Side chain changes in a minibinder against TrkA

The target is the Trk system potassium uptake protein TrkA from Bacillota, possibly a single domain of it.

Target sequence: MYIIIIGCGRLGSMLAEDLSDSGHNISIVDREAKNLATLGSGFNGLRIKGIEFDNDILIEAGIKNADYIISATPDDNINITVALIAKRIFQVPRIIARINDPKKKRVYDGLGIETINPTELSVYILKSRIEENPK

Starting binder: MSLSEAFKKFSKFINEIDIDEDDFEEDLEEFEEDILSQLPDEKDREQFLEVFGPFFEKIKKVRQ

All structures and effects on binding here are a model's predictions, plausible perhaps, but not measured.

Problem: With the starting binder as the reference, what do p.Lys8Leu, p.Phe10Leu (both helix 1) and p.Glu50Met (helix 3) do?

Solution: They are predicted to diminish binding. Leu8 still meets the target's Phe53, but the smaller Leu10 lets go of its Thr81 and Leu84. Uncharged Met50 gives up a salt bridge and backbone hydrogen bond to target Arg88.

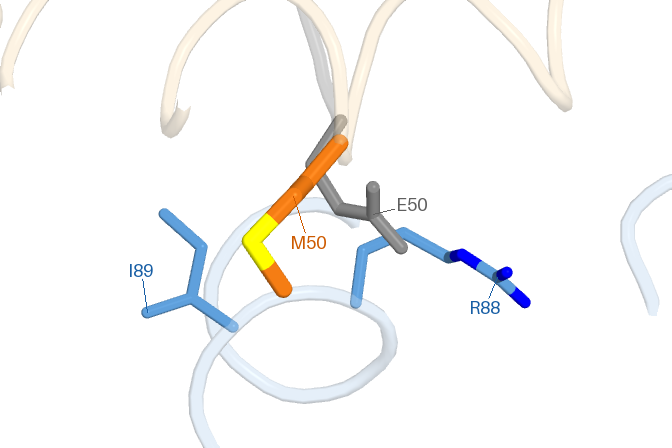
p.Glu50Met near Arg88 and Ile89, with the old side chain gray, the new one orange and target residues blue. Each close-up shows one of several predicted models, with close polar atoms joined by dashes; the text follows the consensus of the predictions, so the two can differ.

Problem: How does p.Lys58Gln, in helix 3, fare?

Solution: This variant scores far above the reference and replaces it. Gln58 keeps the lysine's contacts with target Val107 and Leu111, adds Gly110 and hydrogen-bonds to the backbone of Arg106. A neutral amide probably suits this largely nonpolar patch better than a charge.

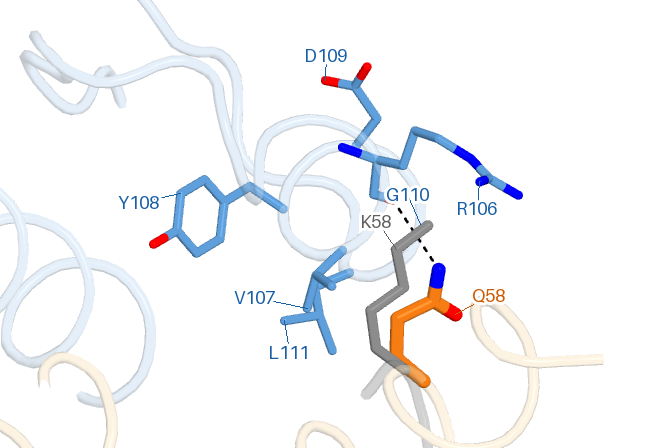
p.Lys58Gln beside target Arg106, Val107, Gly110 and Leu111.

Problem: What follows from p.Asn15Tyr in helix 1 with p.Pro54Arg and p.Ile59Leu in helix 3?

Solution: Predicted binding is greatly diminished. Tyr15 loses the hydrogen bond to target Asn77. Arg54 bonds to the target's Gly110 backbone but brings positive charge close to Arg88, a likely repulsion. Leu59 retains contact with target Val107.

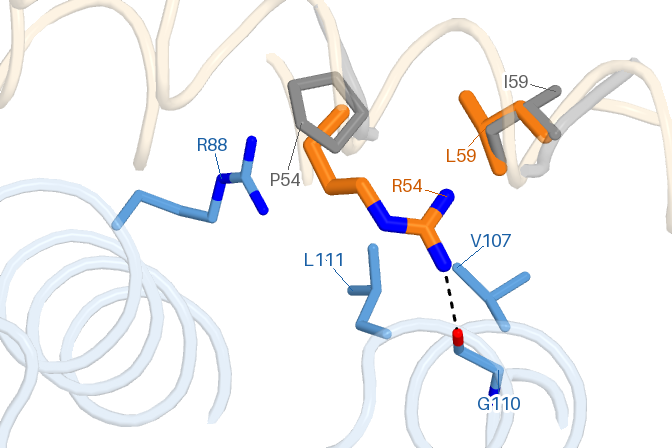
p.Pro54Arg and p.Ile59Leu with target Arg88, Val107, Gly110 and Leu111.

Problem: How does helix 1 take p.Ser4Arg, p.Phe7Tyr and p.Phe10Ile?

Solution: The variant falls far below the reference. Arg4 gains a salt bridge with target Asp54, but Tyr7 trades Ile89 for Thr81, and Ile10 has no lasting hold on the target. Lost nonpolar contact may outweigh the new charge pair.

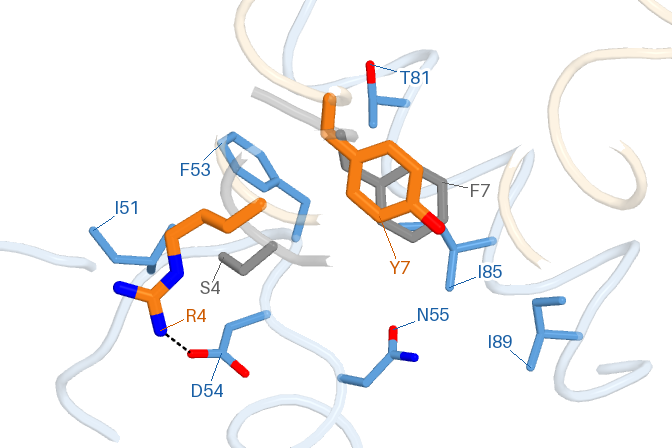
p.Phe7Tyr and p.Ser4Arg with target Phe53, Asp54, Thr81, Ile85 and Ile89.

Problem: What about p.Lys8Arg, p.Ser11Ile and p.Ile59Arg?

Solution: Together they are expected to diminish binding sharply. Arg8 stays against target Phe53, and Ile11 extends from Asn77 to Phe53, Ile78 and Thr81. Arg59 swaps nonpolar contact with target Val107 for backbone hydrogen bonds to it and Arg106, while binder Gln58 loses its own bond, perhaps through competition.

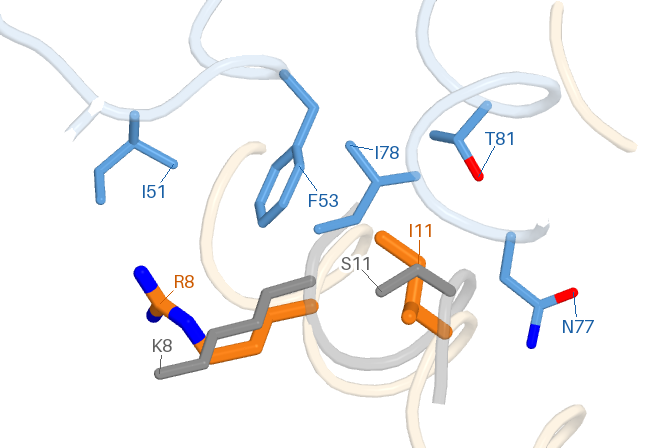
p.Ser11Ile and p.Lys8Arg with target Phe53, Asn77, Ile78 and Thr81.

Problem: What comes of p.Ser11His, p.Ile17Asp in the following loop, and p.Gln47Thr in helix 3?

Solution: The variant scores far lower and cannot be placed reliably on the target. Ser11 touches target Asn77 in the reference, Ile17 grazes Lys104, and Gln47 hydrogen-bonds to Asn55. Histidine may be too bulky, or threonine too short.

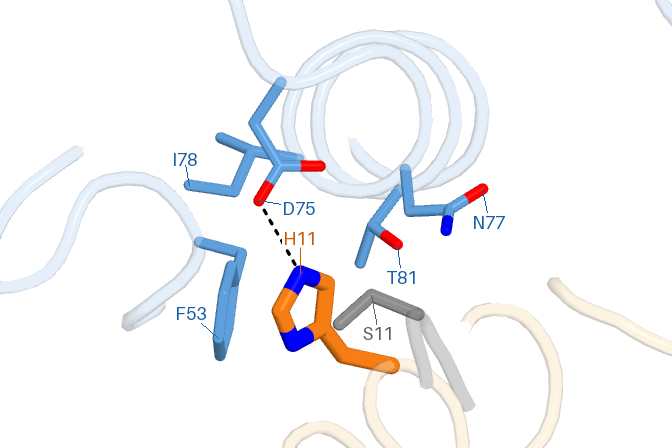
p.Ser11His with target Phe53, Asn77, Ile78 and Thr81.

Problem: How do p.Ser11Val, p.Asn15Arg and p.Ile17Phe compare?

Solution: They are predicted to boost binding and are carried forward. Val11 nestles among target Phe53, Asn77, Ile78 and Thr81, Arg15 exchanges the Asn77 hydrogen bond for a salt bridge with Asp75, and Phe17 rests against Lys104. Ile11 made the same contacts as Val11 in a losing variant, so valine cannot take sole credit.

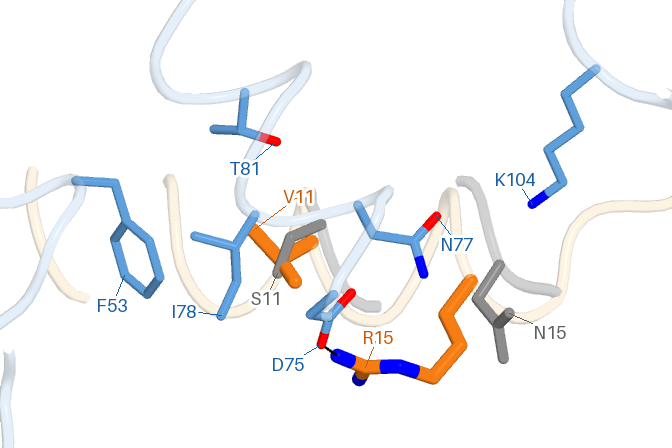
p.Ser11Val and p.Asn15Arg with target Phe53, Asp75, Asn77, Ile78 and Thr81.

Problem: What is the effect of p.Lys8Ile, p.Lys9Gly and p.Glu50Leu?

Solution: Scoring above the reference, this variant takes its place. Ile8 keeps target Phe53, and position 9 has no stable target contact either way. Leu50 forfeits the salt bridge with target Arg88 but keeps the backbone hydrogen bond and lies against Arg88 and Ile89. Nonpolar contact can apparently stand in for that charge pair.

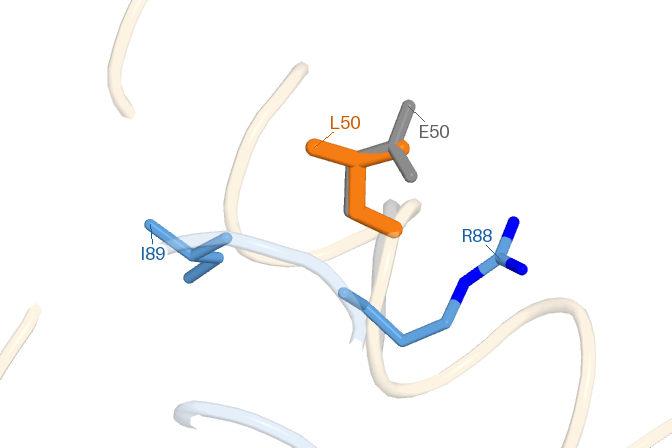
p.Glu50Leu beside target Arg88 and Ile89.

Problem: What happens with p.Leu3Glu, p.Ile8Met and p.Val62Gln?

Solution: Modelled binding is much diminished, and the binder's placement becomes uncertain. In the reference, Leu3 brushes target Asn55, Ile8 meets Phe53, and Val62, in helix 3, meets Val107. Polar glutamine may suit that valine poorly.

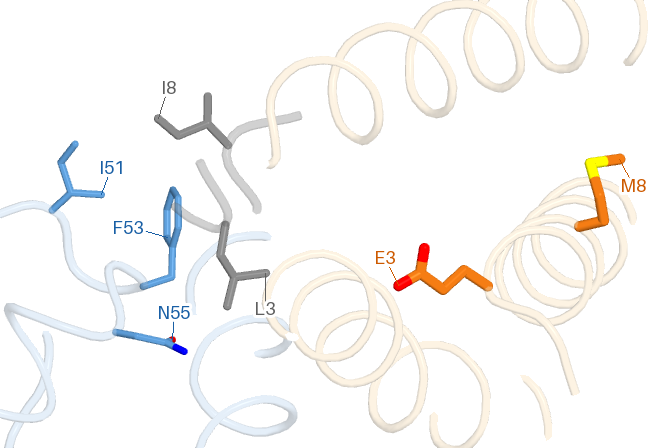
p.Ile8Met and p.Leu3Glu, overlaid on the reference pose, with target Ile51, Phe53 and Asn55.

Problem: Where do p.Ile8Arg and, in helix 3, p.Glu42Pro and p.Pro54Ala leave the design?

Solution: It scores higher and becomes the reference. Arg8 keeps target Phe53 but approaches the like-charged Arg31, position 42 stays out of steady contact, and Ala54 meets Arg88 as proline did. Binder Gln47 regains its hydrogen bond to target Asn55. The contacts explain little, though alanine may steady the helix.

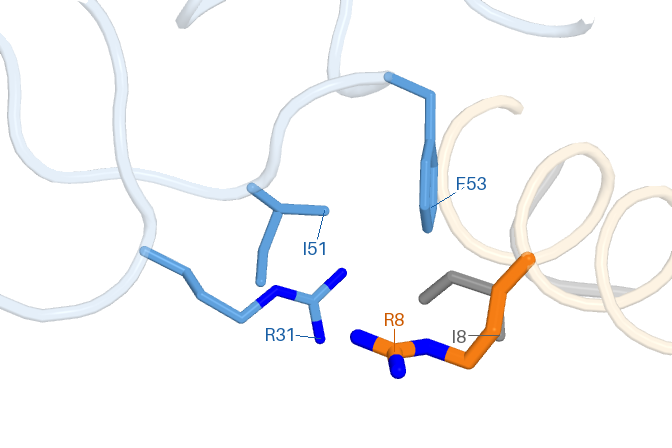
p.Ile8Arg with target Arg31, Ile51 and Phe53.

Problem: How do p.Phe7Leu, p.Val51Glu and p.Val62Pro perform?

Solution: They score far below the reference, with no dependable binding position. Phe7 ordinarily covers target Phe53, Ile85 and Ile89, while Val51, in helix 3, covers Leu84, Ile85 and Ile89. A smaller side chain and a buried charge probably both hurt here, and proline may distort the helix by target Val107.

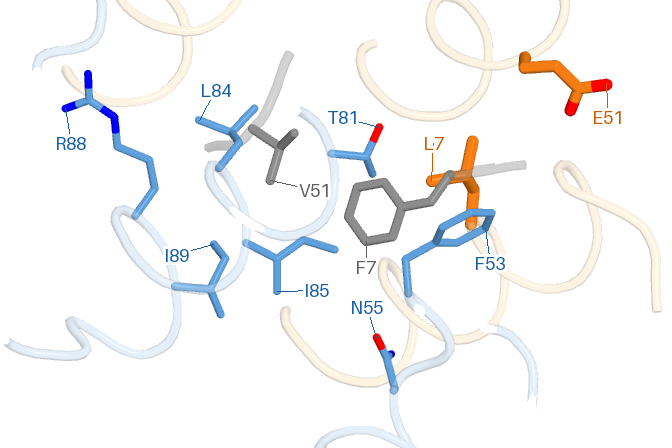
p.Phe7Leu and p.Val51Glu with target Phe53, Leu84, Ile85 and Ile89.

Problem: What does p.Leu28Ile do in helix 2?

Solution: It is predicted to diminish binding. Neither side chain is in steady contact with the target, yet binder Ile19 loses target Val107. The effect seems indirect, perhaps through the binder's own fold.

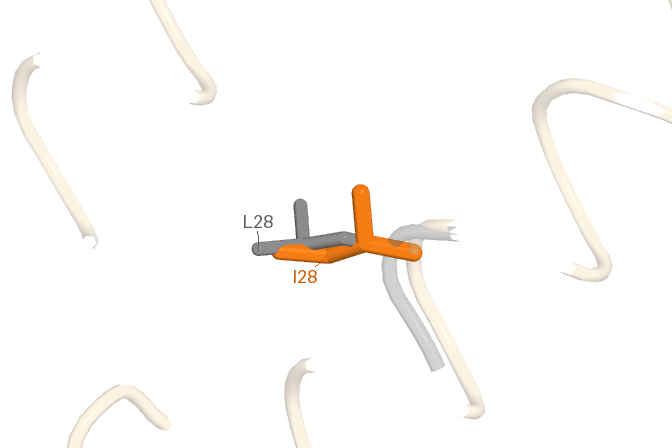
p.Leu28Ile, with no target residue near enough to draw.

Problem: What results from p.Ser4Gln, p.Arg8Lys and p.Phe10Leu?

Solution: The variant lands far below the reference. Gln4 adds target Ile51 and Phe53 to Asp54, and Lys8 keeps Phe53 without crowding Arg31. However, Leu10 loses target Leu84 and only skims Thr81, and binder Asp20 loses its salt bridge to target Lys103. The missing ring is again a suspect.

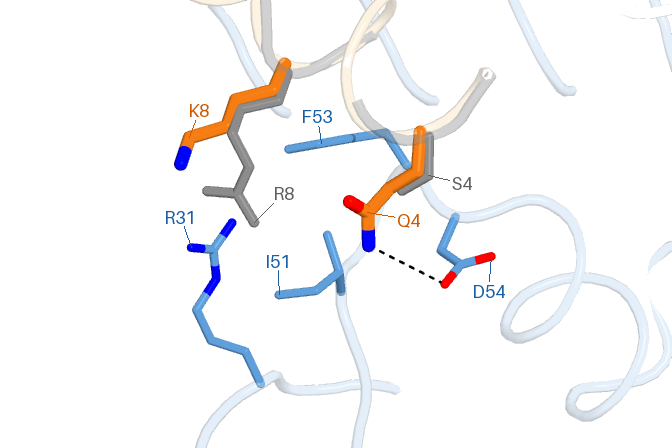
p.Ser4Gln and p.Arg8Lys with target Arg31, Ile51, Phe53 and Asp54.

Problem: What does p.Phe55Tyr do in helix 3?

Solution: This one added hydroxyl greatly diminishes predicted binding. The ring's contact moves from target Tyr108 to Val107, and binder Phe10 and Ile19 lose target Leu84 and Val107, respectively. The site seems to have little room for a polar tip.

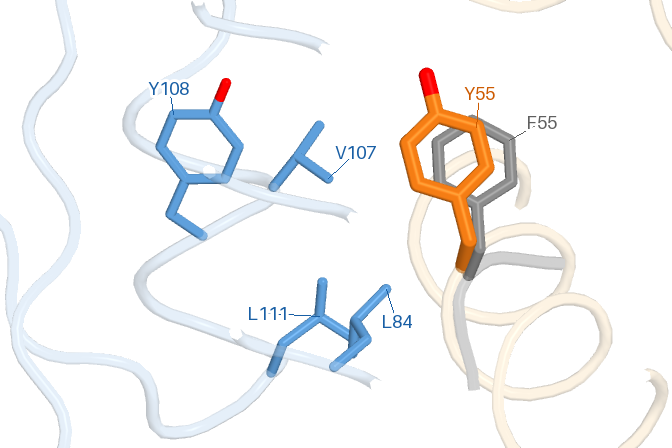
p.Phe55Tyr with target Leu84, Val107, Tyr108 and Leu111.

Problem: How does a variant with p.Phe10His, p.Leu50Met and p.Gln58Glu rank?

Solution: It scores far lower, and its docking is unreliable. Histidine is more polar than the ring that meets target Thr81 and Leu84, and methionine is more flexible than the leucine against Arg88. Glutamate cannot donate glutamine's hydrogen bond, which in the reference goes to the target's Val107 backbone. Any of these could contribute.

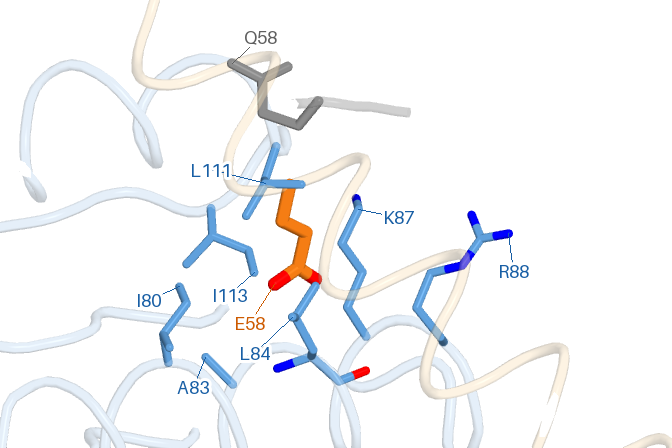
p.Gln58Glu, overlaid on the reference pose, with target Leu84, Lys87, Arg88 and Leu111.

Problem: What do p.Arg8Ile, p.Val51Trp and p.Ile59Tyr bring?

Solution: Expected binding is heavily diminished, with no trustworthy pose. Ile8 has already served against target Phe53 in an earlier reference, and Ile59 only grazes Val107. Suspicion falls mainly on tryptophan, probably too large for valine's place against target Leu84, Ile85 and Ile89.

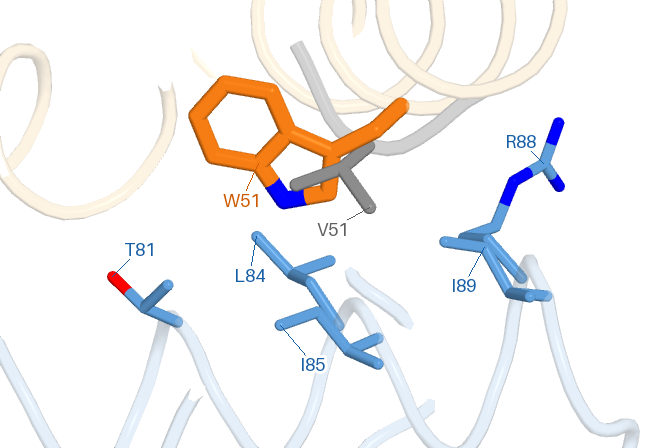
p.Val51Trp, overlaid on the reference pose, with target Leu84, Ile85 and Ile89.

Problem: What is the outcome of p.Phe10Met, p.Arg15His and p.Gln58Val?

Solution: This combination scores far below the reference. Met10 scarcely reaches target Thr81 and Leu84, and His15 replaces the Asp75 salt bridge with a hydrogen bond to Asn77. Val58 touches target Val107, Gly110 and Leu111, but its side chain cannot hydrogen-bond.

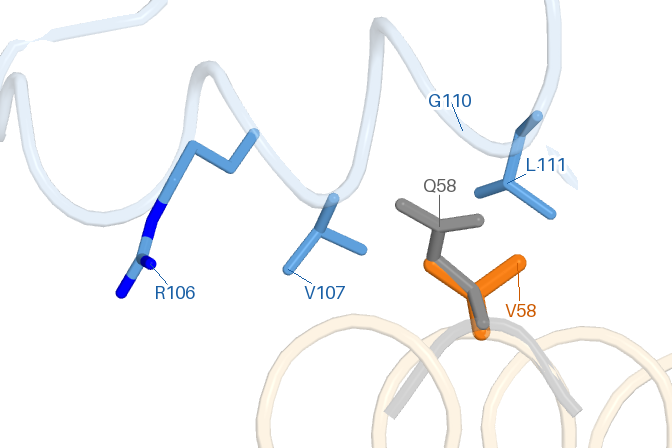
p.Gln58Val with target Arg106, Val107, Gly110 and Leu111.

Problem: What about p.Arg8Phe, the loop change p.Asp20Asn, and p.Phe55Glu?

Solution: They are predicted to diminish binding greatly. The binder shifts, with Phe8 spreading from target Phe53 to Asn77, Ile78 and Thr81, while binder Phe7 loses Phe53. Neutral Asn20 drops the salt bridge to target Lys103, and Glu55 leaves Tyr108 to pair with Arg88. The new contacts apparently cannot repay the losses.

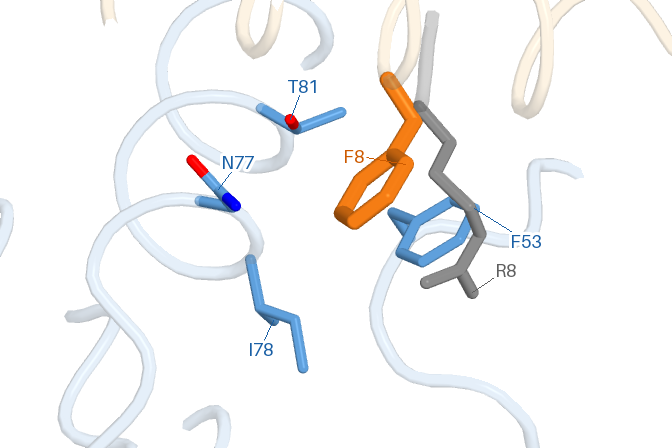
p.Arg8Phe, with the old binder overlaid on the new pose, beside target Phe53, Asn77, Ile78 and Thr81.

The best design is the variant made with p.Ile8Arg, p.Glu42Pro and p.Pro54Ala. It also carries p.Lys9Gly, p.Ser11Val, p.Asn15Arg, p.Ile17Phe, p.Glu50Leu and p.Lys58Gln, and scores far above the start, with a confidently predicted interface.

Its sequence: MSLSEAFRGFVKFIREFDIDEDDFEEDLEEFEEDILSQLPDPKDREQFLLVFGAFFEQIKKVRQ

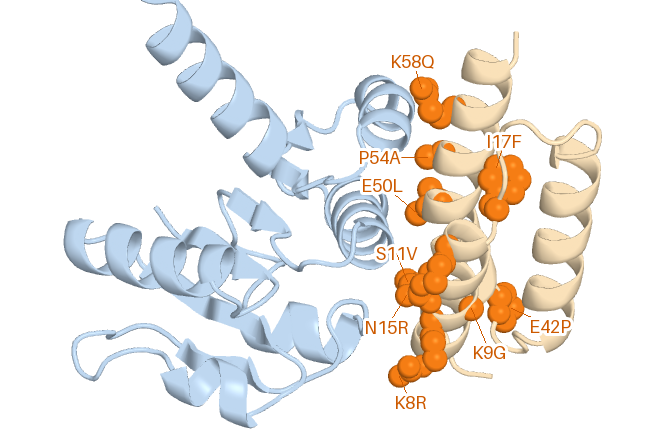
The whole complex, with the target pale blue, the binder pale orange and side chains that differ from the start as orange spheres.

The predictions favor a nonpolar center, with binder Phe7, Phe10, Val11 and Val51 covering target Phe53, Thr81, Leu84, Ile85 and Ile89, and Phe55 against Tyr108. Around it, they favor Gln58 bonding to the target backbone near Val107, Arg15 and Asp20 pairing with target Asp75 and Lys103, Gln47 bonding to Asn55, and uncharged Leu50 and Ala54 beside Arg88.

They disfavor replacing the binder's phenylalanines, adding bulk or charge at its position 51, and putting arginine at its position 54. The evidence is firmest for Gln58, Phe55 and the binder's Leu28, each tested alone, while the other preferences are inferred from combined changes.